User: A leucine in a proline-rich loop stands out at this nanobody's site on a DUF1573 domain-containing protein.

Target: MKYFLAFIAVATFIGCDYADKTPPGTPLIPKEAFDSTKFTTIEWIDSTKDYGKITEGQKLDVSFRFKNTGDKPLIIRTVRPGCGCTAAEPPKEPVAPGGEGLIKASFNSQGREGHNSKDIYIEANTKGTQNHKVHFDVEVEKGK

Starting nanobody: EVQLVESGGGLVQAGGSLRLSCVASGIGSSLYVMAWYRQPPGNERDWVATIFGSVLFYADSVKGRFTVSRDNAKNTLYLQMNSLEPEDTATYYCWDPLKRIWGQGTLVTVSS

In silico complex, binder last:
Amino acid sequence: MKYFLAFIAVATFIGCDYADKTPPGTPLIPKEAFDSTKFTTIEWIDSTKDYGKITEGQKLDVSFRFKNTGDKPLIIRTVRPGCGCTAAEPPKEPVAPGGEGLIKASFNSQGREGHNSKDIYIEANTKGTQNHKVHFDVEVEKGK
Amino acid sequence: EVQLVESGGGLVQAGGSLRLSCVASGIGSSLYVMAWYRQPPGNERDWVATIFGSVLFYADSVKGRFTVSRDNAKNTLYLQMNSLEPEDTATYYCWDPLKRIWGQGTLVTVSS
């Protein structure tokens, strides 16, 4: 059964077998795990993109590249789109020093005719700030 | 679909050791990102350790005493607990943050 109903609640206290105790978007690792000895540095290769025009009803795949410029594994802790029209998940693997990673998302254009300006919020184990934002624009035209 | 079952809890004297196991089963189960939490009696559930790929994370209170590991062939997550203290008394849970699934918990009691 799906059991996963109650929310808010969840009680951090209840270890029961019928409900997910954490809300959607729960981080892959807790904030406490990010102490300064685990921090690295990040360079965004692309952080703002314009996808031009698409026809309403299309799904748009968007991606943003980044590089781990430090000496520790880079972990994307959370990826939170600014609206429900966009779906994204954190990468499932740490990015090794010197490696590149990708934030992937999918934008559903159904019901979104007109200009769409969307943000995706990212939290990572990075020096300076742990909070990052990437942005895309797309013009959704009505199909015939 | 995916289920997590912990075992290995019990009563142990302070200074002793226990090894907890968490077996993952079901289609799509994976141990790539997994965590241990514990809930002391009358308290909230606290994070203990996380394994994420080859990277390990520990709460300050358990560093140097606890070790998280996994055996992919057995689809099992482990928590080796050494130098146990009465404050380690809790129900220990494994957690899959990608699927947002908890195990049922296993009780550890450390007597003085």

How does the binder meet it?

Advisor: That leucine, target L28, lies against binder F52 in CDR2 and P97 and L98 in CDR3. Nearby, framework W47 covers target P30, E32 and A33. Numbering is sequential along each chain, with no antibody scheme. All structures and binding changes here are computed predictions, not laboratory measurements.

User: The first step swaps P97->S and R100->Y in CDR3. P97 rests on target L28, while R100 has no steady partner. How does the variant fare?

Advisor: It is predicted to fare worse, so the start remains the parent sequence. It cannot be docked reliably, leaving no contacts to explain why.

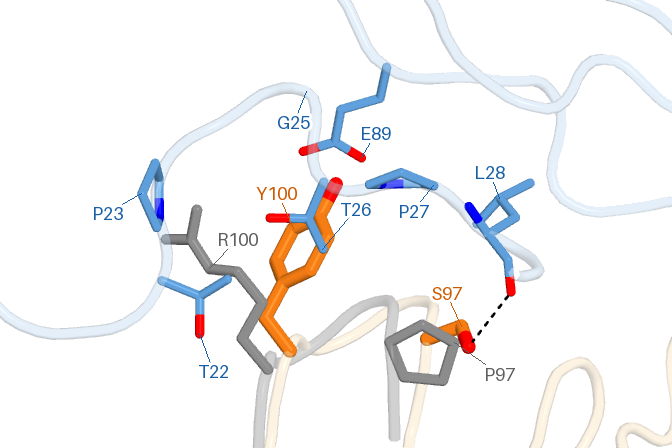
P97->S and R100->Y near target T26, P27 and L28, with old side chains gray, new ones orange and target residues blue. Here and below, any dashes link polar atoms that lie close in one sampled model; the text counts only contacts that most of the models share.

User: In CDR2, F52 touches target L28, I75 and K92 through P94, and F57 touches I29, A33, K38 and I75. Do F52->W and F57->L reduce binding?

Advisor: Yes, predicted binding falls sharply, and the binder's placement is uncertain. Resizing either ring may spoil a close fit.

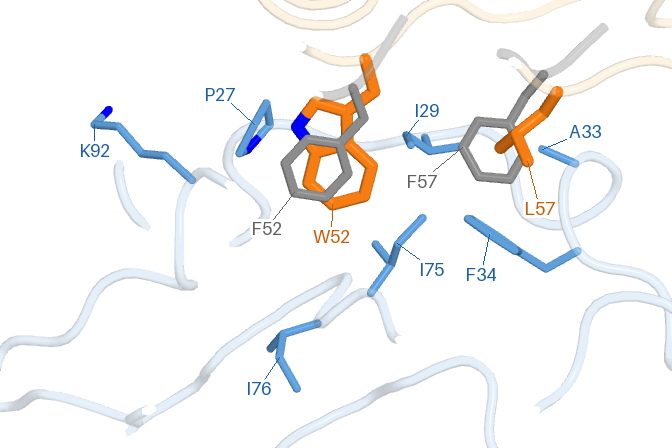
F52->W and F57->L near target I29, A33, I75 and K92.

User: Y32 in CDR1 shares target K92, E93 and P94 with F52. Does the Y32->W, F52->L variant retain less affinity than the parent sequence?

Advisor: Yes, far less is predicted. No dependable complex emerges, and the swaps' effects cannot be separated.

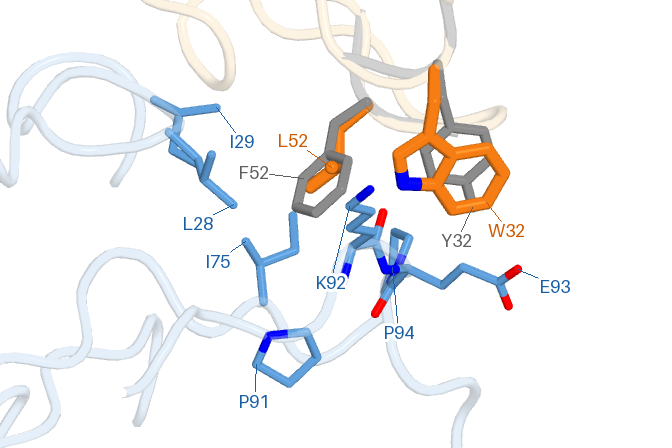
Y32->W and F52->L laid onto the earlier pose, near target L28, I75, K92 and P94.

User: V33 in CDR1 grazes target L28 and K92, and R100 lacks a stable contact. How does V33->I with R100->W fare?

Advisor: Far worse in the prediction. Extra bulk may be responsible, but without a trustworthy structure that is a guess.

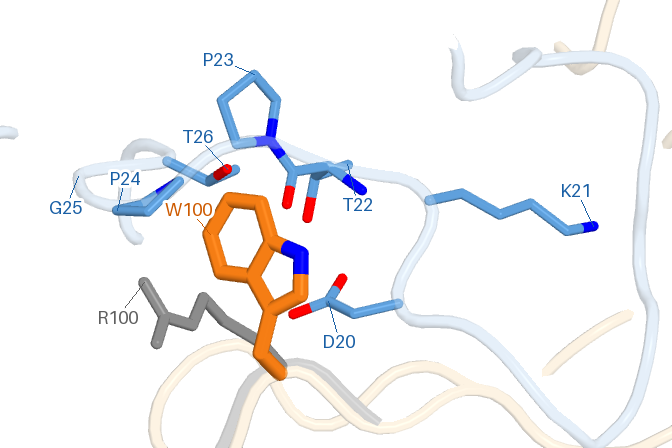
R100->W laid onto the earlier pose, near target D20 through T26.

User: V55 in CDR2 sits against target P73 and P94, and L98 against target L28 and K92. Do V55->T and L98->I reduce binding?

Advisor: Yes, modelled binding drops steeply, with no clear placement. Threonine adds polarity beside the prolines, and isoleucine branches nearer the backbone; either could disturb packing.

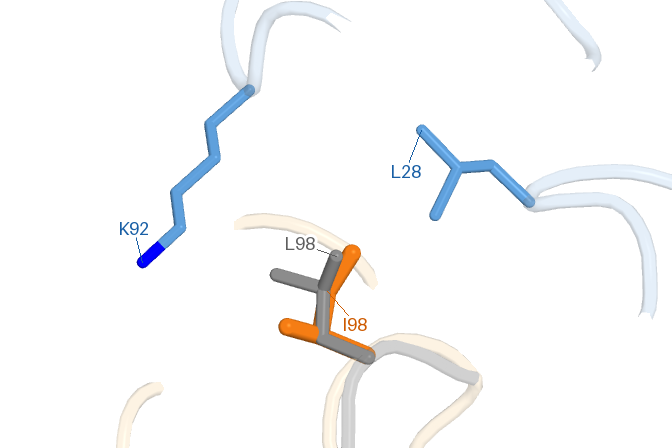
L98->I laid onto the earlier pose, beside target L28 and K92.

User: In CDR1, V33 only brushes target L28 and K92, and A35 has no regular contact. Does V33->P with A35->H leave less affinity?

Advisor: No, predicted affinity rises, and this becomes the parent sequence. P33 presses on target L28, while H35 hydrogen-bonds to that leucine's backbone and lies against I29. Satisfying an exposed backbone group probably helps, and proline may stiffen the binder's loop, but neither swap is tested alone.

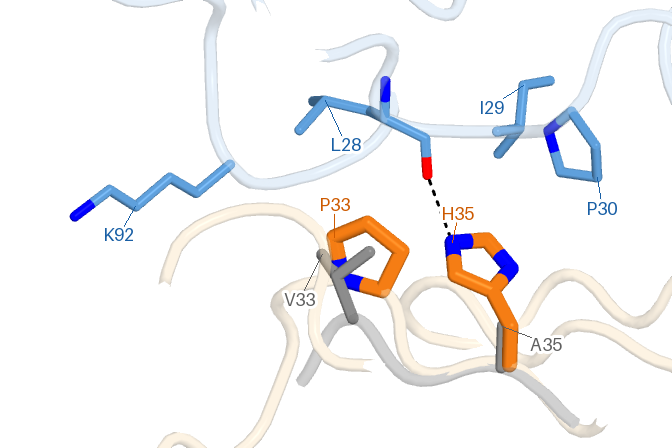
V33->P and A35->H near target L28, I29, P30 and K92.

User: T50 in CDR2 now skims target I29 and P30, and P97 still meets L28. How do T50->S and P97->A compare with the parent sequence?

Advisor: They are predicted to fare about equally and are not kept. S50 lightly touches target P30, and A97 brushes T26 through L28. Smaller side chains seem tolerable here.

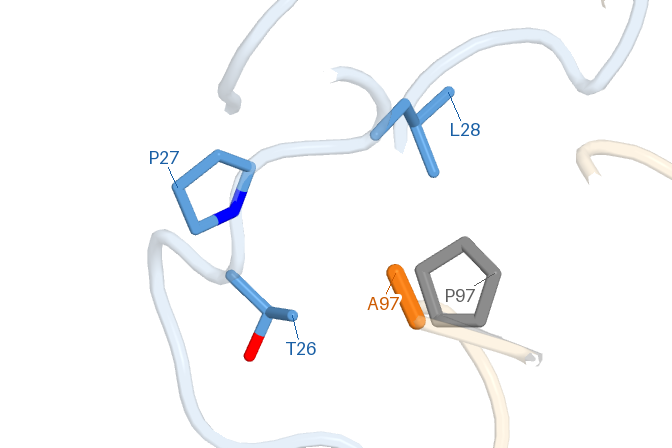
P97->A beside target T26, P27 and L28.

User: Does T50->P alone, at that same light contact with target I29 and P30, reduce binding?

Advisor: Yes, the computed loss is large, and the pose is unreliable. Proline removes a backbone NH and may distort the strand supporting CDR2.

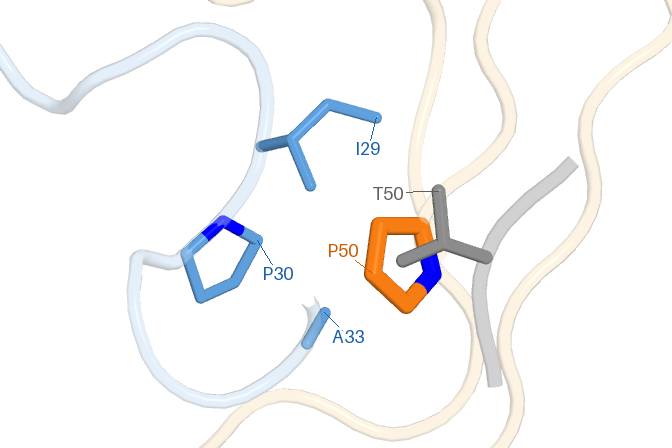
T50->P near target I29, P30 and A33.

User: In CDR1, L31 has no steady contact, and Y32 now only grazes target K92. Does the L31->M, Y32->G variant retain less affinity?

Advisor: No, it is expected to hold more, and both swaps carry forward. Neither new residue steadily touches the target, so contacts do not explain the gain. Glycine might let the loop settle more easily beside P33.

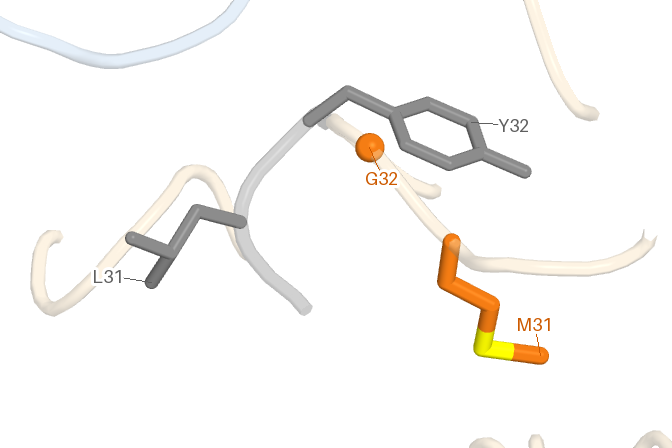
L31->M and Y32->G, with the old binder laid onto the new pose and no target residue close enough to draw.

User: L56 in CDR2 just reaches target K38, while L98 leans on target L28 and K92. How does a step with L56->Y and L98->V fare?

Advisor: About equally in the model, so the parent sequence stays. Y56 still only skims target K38, and V98 keeps K92 but loses L28, suggesting that this particular contact is dispensable.

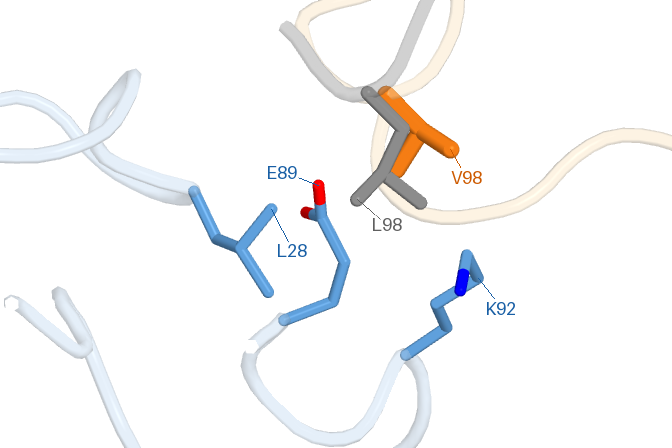
L98->V near target L28, E89 and K92.

User: F52 now contacts target L28, I29, I75 and K92 through P94, and neighbouring G53 brushes P94. Do F52->I and G53->T reduce binding?

Advisor: Yes, predicted binding is far weaker. I52 loses target I75, K92 and E93, while T53 only grazes E93 and P94. Isoleucine probably cannot span the patch as the ring does, though replacing glycine may also strain the turn.

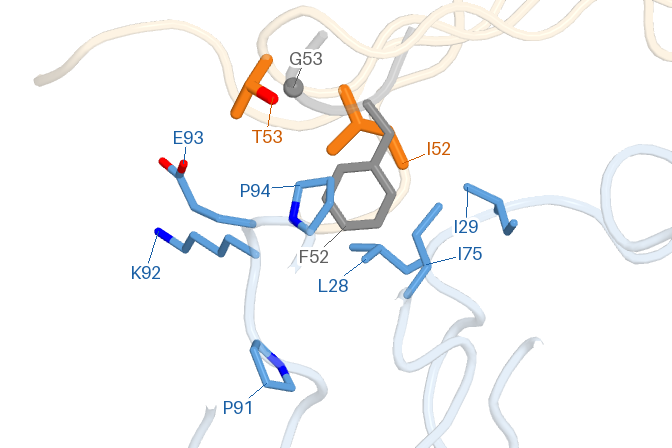
F52->I and G53->T near target L28, I29, I75 and K92 through P94.

User: F57 lies across target I29, A33, K38 and I75. Does the F57->Y variant retain less affinity?

Advisor: No, it holds more by prediction and becomes the parent sequence. Y57 keeps those partners except I29. Its hydroxyl may suit the polar surroundings of target K38, although no new hydrogen bond appears.

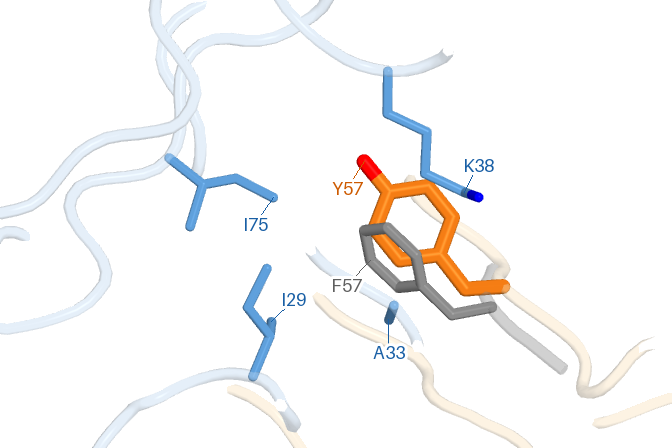
F57->Y among target I29, A33, K38 and I75.

User: G32 now brushes target K92, and H35 bonds to the target's L28 backbone and touches I29. How do G32->Y and H35->W fare?

Advisor: Far worse, as modelled. Yet Y32 hydrogen-bonds to target E93, and W35 keeps the backbone bond while covering P27 through P30. Binder T50, F52 and Y57 gain contacts too, although P97 loses target L28. The contacts do not readily explain the drop; the larger rings may force a less favorable fit.

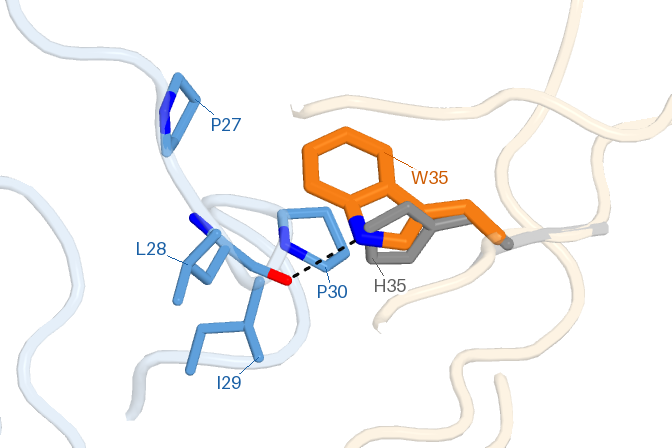
H35->W beside target P27 through P30, with the old binder laid onto the new pose.

User: F52 bridges target L28, I75 and K92 through P94, and P97 sits on L28. Do F52->L and P97->L reduce binding?

Advisor: Yes, expected binding falls greatly. L52 loses target K92 and E93, while L97 keeps L28. Binder H35 also loses its backbone bond and its I29 contact, and L98 leaves L28. Either swap may shift the binder's seat on that target loop.

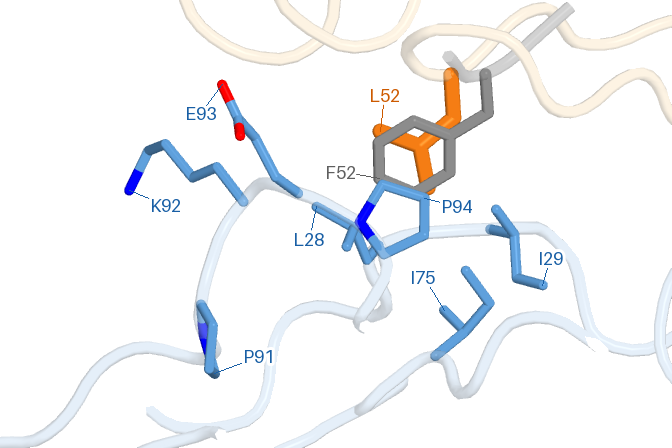
F52->L near target L28, I75, K92, E93 and P94.

User: T50 lightly meets target I29 and P30, and P97 rests against L28. Does T50->V with P97->M leave less affinity?

Advisor: Yes, much less is predicted, with no credible pose to show why. Losing the hydroxyl or crowding target L28 could each contribute.

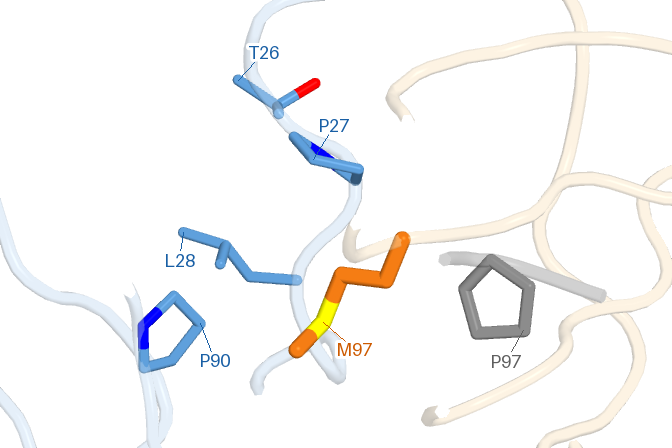
P97->M near target T26, P27, L28 and P90.

User: Which design comes out best overall?

Advisor: The one carrying L31->M, Y32->G, V33->P, A35->H and F57->Y. It is predicted to bind far better than the start, with a confidently modelled interface.

Final sequence: EVQLVESGGGLVQAGGSLRLSCVASGIGSSMGPMHWYRQPPGNERDWVATIFGSVLYYADSVKGRFTVSRDNAKNTLYLQMNSLEPEDTATYYCWDPLKRIWGQGTLVTVSS

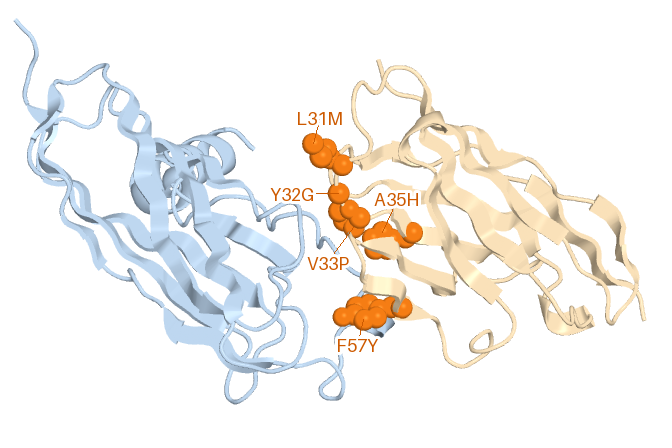
The whole final complex, with the target pale blue, the binder pale orange and side chains that differ from the start as orange spheres.

User: What does this target want from a binder?

Advisor: The predictions favor surrounding target L28 with nonpolar side chains, here binder P33, P97 and L98, while H35 hydrogen-bonds to its backbone. They favor phenylalanine at binder position 52 to bridge target L28, I75 and K92 through P94, and tyrosine at 57 against target A33, K38 and I75. Around these, aromatic W47 covers target P30, E32 and A33, compact V55 meets target P73 and P94, and R100 now hydrogen-bonds to target T26.

They disfavor proline at binder position 50. Every variant replacing F52 or R100, enlarging P97, or putting bulky rings at both 32 and 35 also fares worse, as does V55->T with L98->I, though all of that evidence comes from paired swaps. Close fit appears to matter more than added contact.